Supplementary Note: Mutational trials of a 63-residue minibinder against the Hda protein

The target is Hda, the protein of regulatory inactivation of DnaA, from Pseudomonadota.

Target sequence: MQQMLLDINPLPLSTLENFLPGRNTELMHMLRSILSGKEKECFVYLWGNPGCGKSHLLRAIAAAYARRNANAVYSCAENHYPFRGDSAADCFAIDDIDRLDASGQAELFSLYNRLREDGHALLLVSGSTAPVYLDMRQDLVTRLGWGLVYQVHELTEEERIQAMQTHAADCGFTLSQEICVYLLHHGRRDLPSLMMTLDALNRYSLVHQRPITIPLLRELLQVDS
Starting binder sequence: SLPRVTVRIESDEPDPNREVRVRERVEDGVFIVEIRIRDSKGREEYIFFYPANREEVDITVPV

Here is the predicted structure of the unmutated complex.
Amino acid sequence: MQQMLLDINPLPLSTLENFLPGRNTELMHMLRSILSGKEKECFVYLWGNPGCGKSHLLRAIAAAYARRNANAVYSCAENHYPFRGDSAADCFAIDDIDRLDASGQAELFSLYNRLREDGHALLLVSGSTAPVYLDMRQDLVTRLGWGLVYQVHELTEEERIQAMQTHAADCGFTLSQEICVYLLHHGRRDLPSLMMTLDALNRYSLVHQRPITIPLLRELLQVDS
Amino acid sequence: SLPRVTVRIESDEPDPNREVRVRERVEDGVFIVEIRIRDSKGREEYIFFYPANREEVDITVPV
Repeated sequence: MQQMLLDINPLPLSTLENFLPGRNTELMHMLRSILSGKEKECFVYLWGNPGCGKSHLLRAIAAAYARRNANAVYSCAENHYPFRGDSAADCFAIDDIDRLDASGQAELFSLYNRLREDGHALLLVSGSTAPVYLDMRQDLVTRLGWGLVYQVHELTEEERIQAMQTHAADCGFTLSQEICVYLLHHGRRDLPSLMMTLDALNRYSLVHQRPITIPLLRELLQVDS
Repeated sequence: SLPRVTVRIESDEPDPNREVRVRERVEDGVFIVEIRIRDSKGREEYIFFYPANREEVDITVPV
């Protein structure tokens, strides 16, 4: 049972600490400055390709607010309705805003204006492209450009391989480049999921007293190839 | 102990086929209230609340 083998591993909380910065060092410094109160800007737009870590960073910031006894809300904007601003949240993290329909865009614009008047809460939103290329109402695009705008860069394949091998070494096992490449091409590419898969692979290998190989990995993933 | 959670859905236009599911979980000491809303057209919305108050959590979601 494919689900049973992977379900024994708890999914880690998304945090800034378990996000590998790669080429995003400036962005990571900015996010930490927001959490510490050094950065006063309340409006941040993150953009990048699917799988670059945008959702991880949004949820990480929301969780960081919770750890500081502040209210946070994370919402996925694949639906027409972003979170409305009646809550007393200190952080509104809204993912994939470029998928909002006209009604959702109007709600986001209303939220922006309310939070700007309040001057207290963080509005952290994500999308797929730089603001100038967004197919959204122009007044909203203009507002996004007034705040902080950062591109989230994907890790290179080399960086992902290095992270996997470092993780394995920290856990006391060696991971060949071949296994890393296979996993990157036949599994999830987000780093937390990769690390969980590596932990499961090591545990499976130890329980069954078998070496870590492609066939063993295929058994763990239950891939039909 | 886990907080008492109350979720209220407010709507100007009732949708008798609207589905609402609420899941509470703790990850690494962070309490999370996950809310899934599906309307009659099959559109889904996911909202995660990370509340500061751990004793009583009152959430109102306008739809």

Every structure and every binding effect described here is computed from structural models; none has been measured.

Trial 1 tests Ile47Gln/Phe48Tyr/Tyr50Arg in the starting design, and for this combination predicted binding to the target is far lower. In the starting design, all three residues lie on the binder's fourth strand. Tyr50 rests on target Ala62, Ala63 and Ala72 and pairs through its backbone with Ala72. Phe48 covers target Arg59 and Tyr74 and pairs with Tyr74, while Ile47 makes only light contact with Val73 to Ser75. The variant has no reliably placed complex, so its new contacts cannot be read. A charged arginine probably suits the alanine surface poorly, but the three mutations are not separated. The starting design remains the current lead.

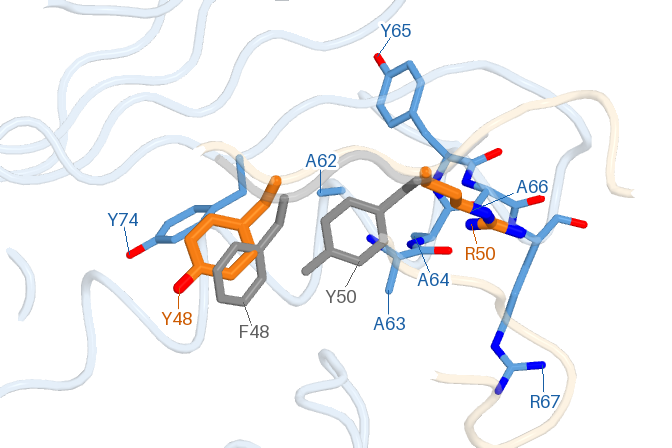
Tyr50Arg and Phe48Tyr laid onto the earlier design's pose, with old side chains gray, new ones orange and target residues, including Ala62, Ala63 and Tyr74, blue. In every panel, a dashed line is a polar contact in that particular model; some don't hold up in repeat predictions, and the text doesn't count them.

Trial 2 applies Glu27Val/Tyr50Lys to the same starting design. Put simply, the pair is predicted to make this binder stick to the target far less tightly. Glu27, on the second strand, lies against target Leu13, and Tyr50 occupies the alanine surface described above. The model again gives no trustworthy placement. Lysine, like arginine, brings a positive charge to a place where an aromatic ring had covered small nonpolar residues, which may contribute; the share due to Glu27Val is unknown. The current lead is unchanged.

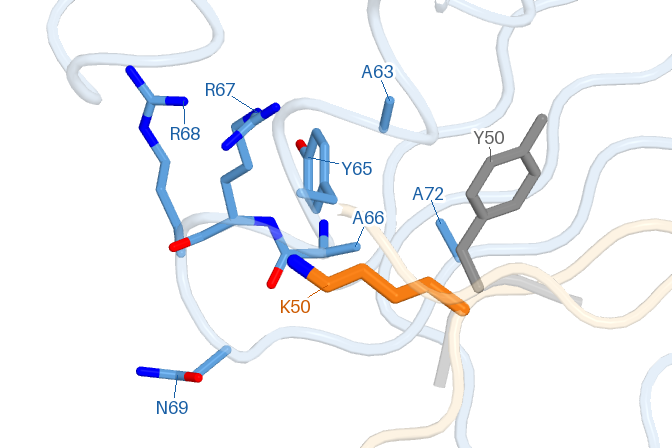
Tyr50Lys laid onto the earlier design's pose, near target Ala63, Ala66 and Ala72.

Trial 3 compares Arg43Ala/Tyr46Phe with the current lead, and the verdict is predicted better. Both positions are on the fourth strand. Arg43 only grazes target Asn79 and His80, and Ala43 sits just as lightly by Glu78 and Asn79. Phe46 keeps the backbone pairing with target Cys76 that Tyr46 had. Nearby, Glu44 gains backbone pairing with target Glu78, and Glu45 moves from Asn79 onto Ala77. Removing the long, charged arginine may let this end of the strand settle, though Tyr46Phe could also contribute. Both mutations are carried forward in the new current lead.

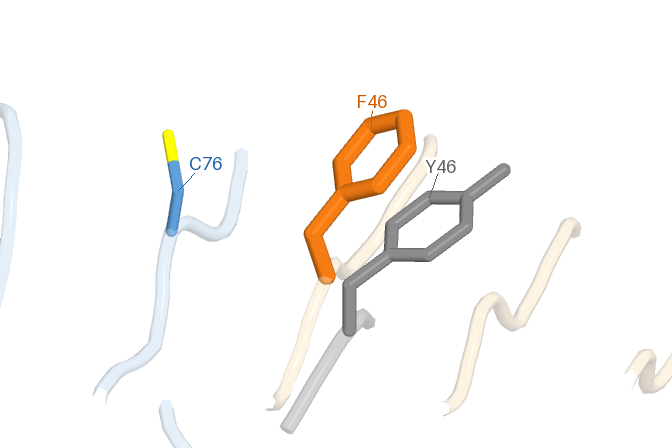
Tyr46Phe beside target Cys76.

Trial 4 introduces Val30Trp/Arg54Thr into the binder, a change predicted to decrease its affinity for the target sharply. Val30, on the third strand, fits against target Leu13, Ala63 and Arg67; Arg54, in a loop, lies loosely near target Asn71. No dependable pose emerges for the variant. Tryptophan is much larger than valine and may not fit in the same space, but the loss cannot be assigned to it alone. The lead from trial 3 stands.

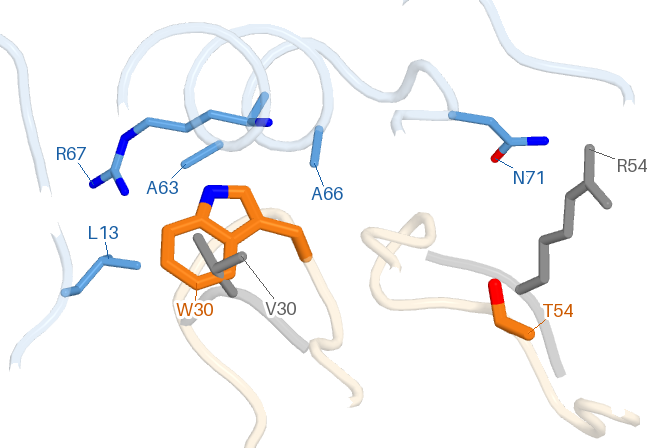
Val30Trp and Arg54Thr, with target Leu13, Ala63, Arg67 and Asn71.

Trial 5 examines Ala43Asn/Pro62Tyr. The variant is a keeper, predicted to bind the target far better than the current lead. Asn43 touches target Cys76, Ala77 and Glu78 lightly. On the fifth strand, Pro62 had covered target Pro82 and Arg84; Tyr62 now covers Arg84 and Gly85. The whole pose also shifts: binder Asp12 forms a salt bridge with target Arg84, Glu27 hydrogen-bonds to the backbone of Leu13, and Val30 moves from Leu13 to Ala66. A broad aromatic ring is a plausible partner for Arg84, but the shift prevents a clean division of credit. Both mutations are carried forward.

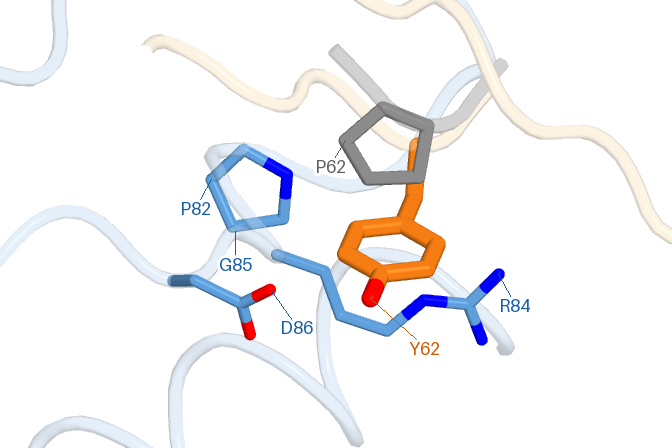
Pro62Tyr beside target Pro82, Arg84 and Gly85.

Trial 6 evaluates Ser11Ala/Asn43Arg, for which predicted binding to the target is far lower than for the current lead. Residue 11, in a loop, has no steady target contact before or after. Arg43 gives up the light contacts with target Cys76, Ala77 and Glu78 for one with Asn79. The strand also changes its pairing: target Cys76 now pairs with binder Phe46 instead of Glu45, and Glu44 leaves Ala77. A long, charged side chain at position 43 may disfavor the better alignment. The lead from trial 5 is retained.

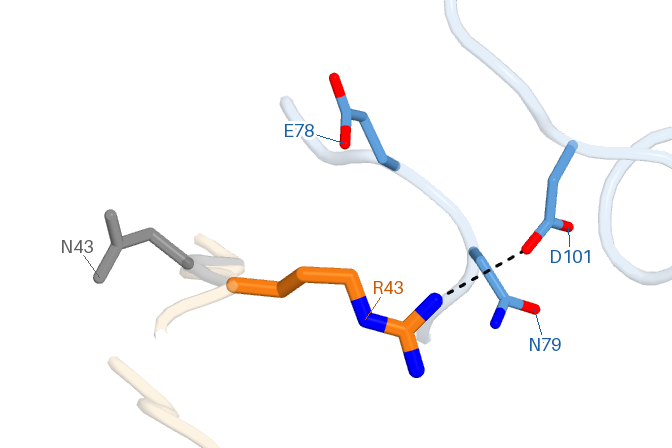
Asn43Arg near target Glu78, Asn79 and Asp101.

Trial 7 makes the triple change Ile47Glu/Pro51Ala/Arg54Ile. Put simply, it is predicted to make this binder stick to the target far less tightly. In the current lead, Ile47 lies on target Tyr74 and pairs with its backbone, Pro51 covers Ala66, Asn69 and Ala70, and Arg54 hydrogen-bonds to Asn71. The variant's complex cannot be placed with confidence. Glutamate's negative charge is probably a poor substitute for isoleucine against Tyr74, yet the other two mutations also remove established partners. The current lead does not change.

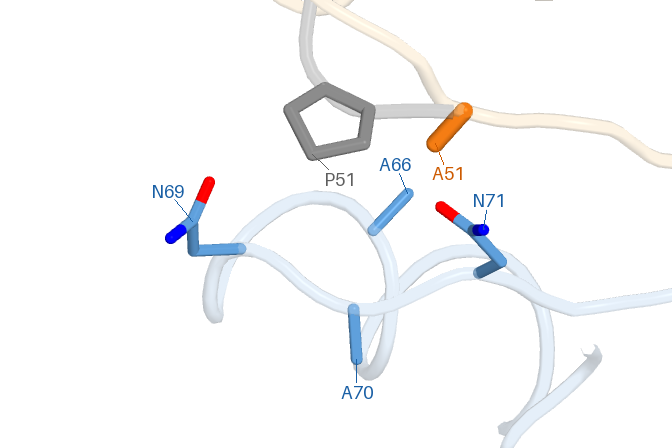
Pro51Ala laid onto the earlier design's pose, near target Ala66, Asn69 and Ala70.

Trial 8 sets Glu45Arg/Phe49Leu against the current lead, with the result predicted far worse. Glu45 had paired through its backbone with target Cys76; Arg45 instead lies on His80. Phe49 had filled the surface formed by target Ala62, Ala63 and Ala72, whereas Leu49 reaches only Val73. The pose shifts, and Phe48 takes over the backbone pairing with Tyr74. Leucine lacks the broad ring that covered the alanines, a likely but unisolated part of the loss. The lead from trial 5 stays in place.

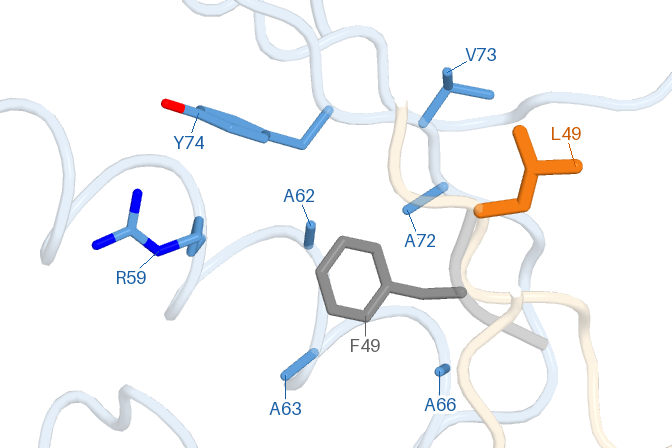
Phe49Leu among target Ala62, Ala63, Ala72 and Val73.

Trial 9 introduces Asn43Ser/Glu44Leu/Glu55Lys into the binder, and its affinity for the target is predicted to increase. Ser43 gains both backbone pairing and a hydrogen bond with target Glu78, where Asn43 had only light contacts. Leu44 covers target Ala77 and Tyr81, giving up Glu44's hydrogen bond to His80. Residue 55, in a loop, has no steady target contact in either form. The small, polar serine appears well suited to Glu78, although the gain belongs to the set as a whole. All three mutations enter the new current lead.

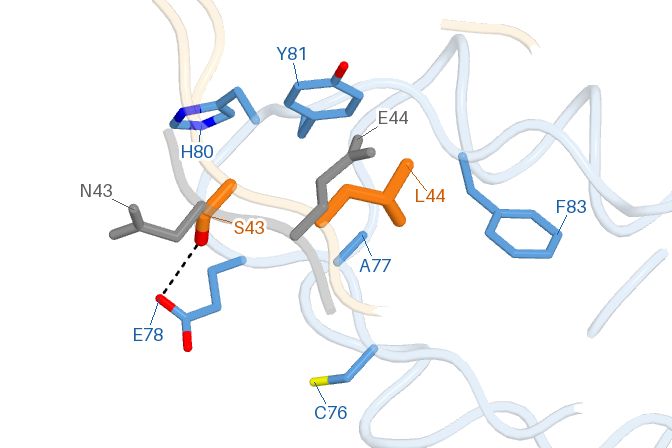
Glu44Leu and Asn43Ser beside target Ala77, Glu78 and Tyr81.

Trial 10 considers Glu27Leu/Leu44Phe. The variant is dropped, as it is predicted to bind the target worse than the current lead. Leu27 still covers target Leu13 but loses Glu27's hydrogen bond to that residue's backbone. Phe44 stays on Ala77 while exchanging Tyr81 for His80. Elsewhere, Ile32 leaves Leu13 and Ser43 loses its backbone pairing with Glu78. Leucine's side chain cannot hydrogen-bond, which may explain part of the decline. The lead from trial 9 remains.

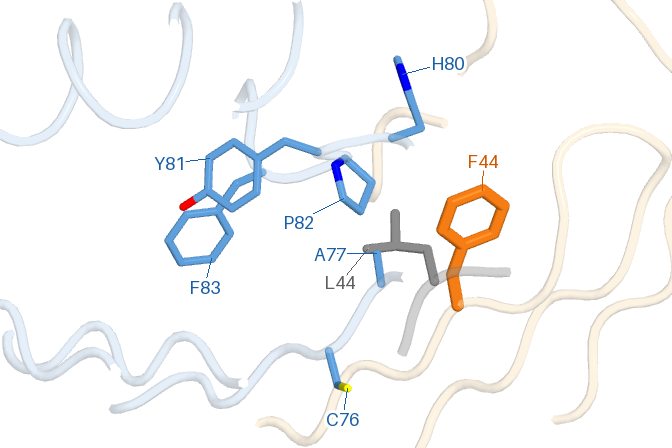
Leu44Phe near target Ala77, His80 and Tyr81.

Trial 11 combines Val30Phe/Phe48Leu/Pro51Tyr, and for this set predicted binding to the target is far lower. In the current lead, Val30 lies against target Ala66 and Arg67, Phe48 against Val73, and Pro51 against Asn69. The variant yields no credible arrangement at the interface. Phenylalanine, like tryptophan in trial 4, is bulkier than valine and may crowd position 30; the effects of the other two changes remain unresolved. The current lead is kept.

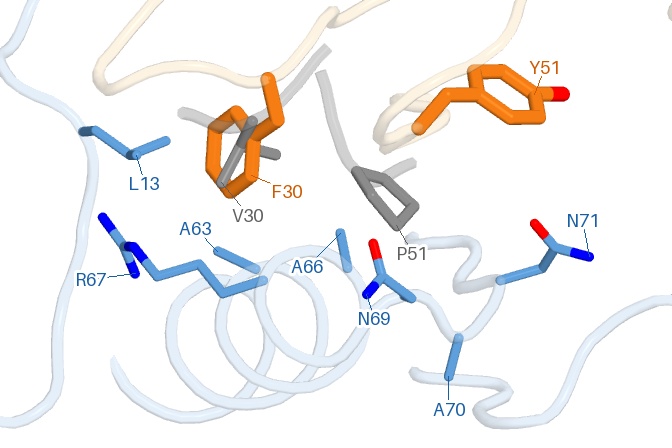
Val30Phe and Pro51Tyr, with target Ala66, Arg67 and Asn69.

Trial 12 pairs Gly42Arg/Tyr62Glu. Put simply, the two are predicted to make this binder stick to the target less tightly. Glu62 replaces the tyrosine's coverage of target Arg84 with a salt bridge, an attraction of opposite charges. Arg42 lies loosely near His80, where Gly42 had grazed Glu78, Asn79 and Tyr81. Binder Ile32 loses Leu13, and Ser43 loses its backbone pairing with Glu78. The new salt bridge evidently does not offset the combined changes in the model. The lead from trial 9 persists.

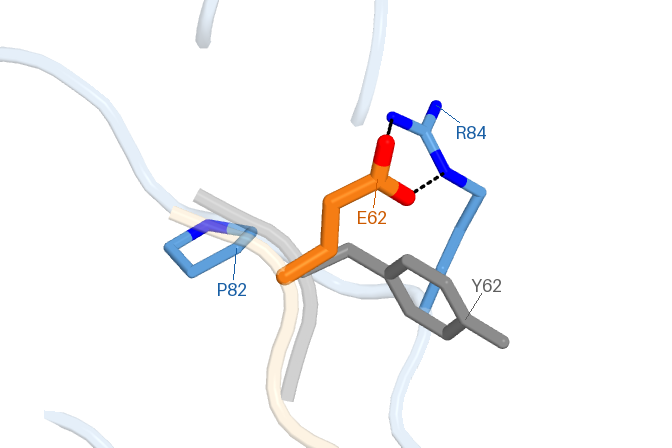
Tyr62Glu beside target Pro82 and Arg84.

Trial 13 measures Asp39Leu/Phe49Trp against the current lead only in the model, where it is predicted far worse. Asp39, on the third strand, hydrogen-bonds to target Tyr81; Leu39 still covers Tyr81 but cannot make that bond with its side chain. Trp49 keeps the alanine contacts and backbone pairing of Phe49, and extends to Arg59, Val73 and Tyr74. The contacts do not explain so large a loss, and they show that wider coverage need not bring better predicted binding. The current lead stays.

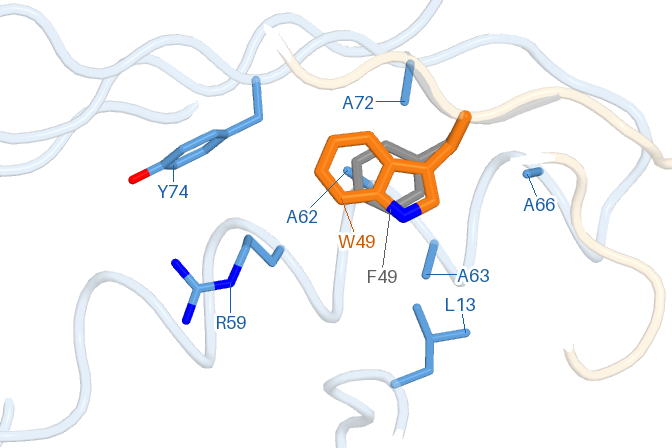
Phe49Trp among target Arg59, Ala62, Ala63 and Tyr74.

Trial 14 introduces Phe49Tyr/Tyr50His/Lys55Glu into the binder, leaving its predicted affinity for the target about unchanged. Tyr49 preserves both the contacts with target Ala62, Ala63 and Ala72 and the backbone pairing with Ala72. His50 stays on Asn71, as Tyr50 did, and residue 55 still has no steady partner. Ile32 does lose Leu13. Keeping an aromatic ring at both strand positions plausibly accounts for the similar result. With no gain, the mutations are not adopted.

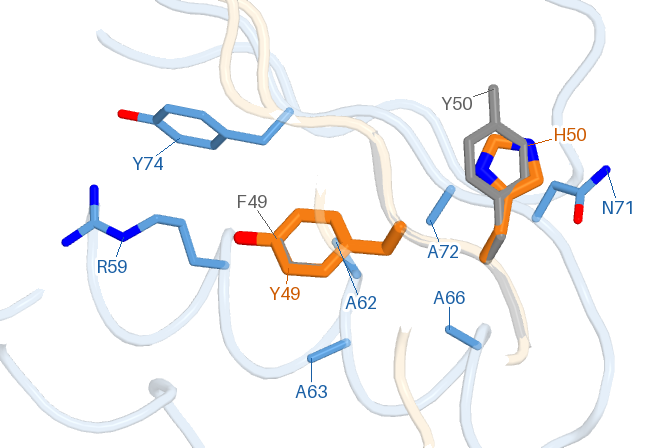
Phe49Tyr and Tyr50His near target Ala62, Ala63, Asn71 and Ala72.

Trial 15 assesses Lys41Val/Thr60Tyr. This variant is set aside, being predicted to bind the target worse than the current lead. Lys41, in a loop, lies along target Tyr81 and Pro82; Val41 loses both and only skims Asn79. Residue 60, on the fifth strand, has no steady target contact in either form. Valine's shorter side chain may be unable to maintain the lysine's coverage, though a less direct effect of Thr60Tyr cannot be excluded. The lead from trial 9 is retained.

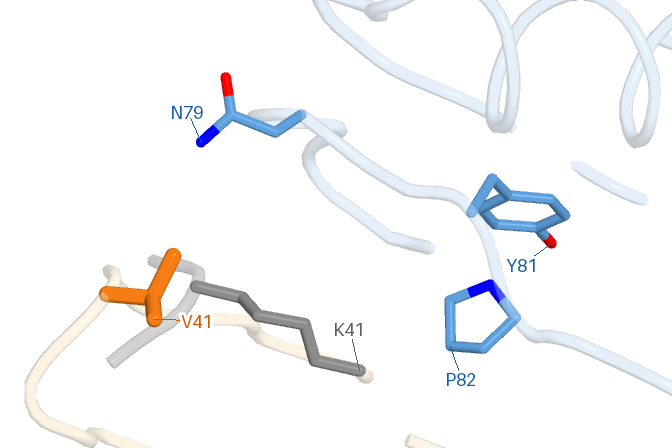
Lys41Val near target Asn79, Tyr81 and Pro82.

The best design overall is therefore the one from trial 9, predicted to bind far better than the starting design. It carries Arg43Ser, Glu44Leu, Tyr46Phe, Glu55Lys and Pro62Tyr.

Final binder sequence: SLPRVTVRIESDEPDPNREVRVRERVEDGVFIVEIRIRDSKGSLEFIFFYPANRKEVDITVYV

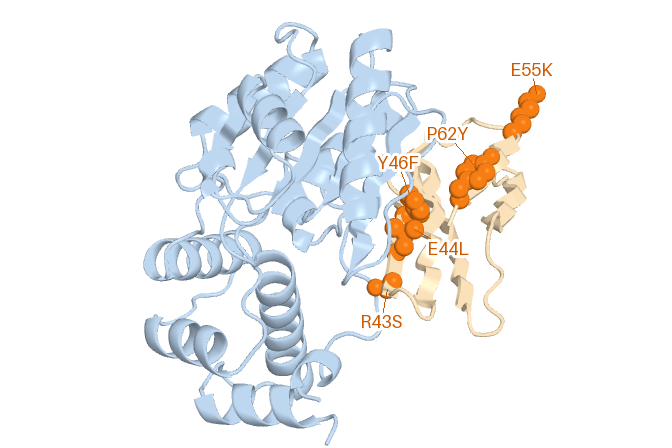
The whole final complex, with the target pale blue, the binder pale orange and side chains that differ from the start shown as orange spheres.

For this target, the predictions favor a binder whose fourth strand pairs with the target strand from Ala72 to Glu78. Position 43 favors a small, uncharged residue, with serine best placed to meet Glu78; arginine is best avoided. Position 44 favors leucine over Ala77 and Tyr81. Position 49 favors phenylalanine or tyrosine over the alanine surface, while leucine and tryptophan occur only in losing combinations. Position 50 tolerates tyrosine or histidine, but arginine and lysine accompany large losses. Isoleucine at 47 and phenylalanine at 48 are safer kept, as every combination replacing them fares far worse.

Around this strand, valine at 30 is preferred to bulky aromatics, and glutamate at 27 can both cover Leu13 and bond to its backbone. Asp39 and Lys41 are worth keeping near Tyr81, as are Pro51 near Asn69 and Arg54 near Asn71. Tyrosine at 62 suits Arg84 better than the tested glutamate, despite the latter's salt bridge. Because most of these mutations were tested together, such preferences are guides for further trials rather than isolated effects.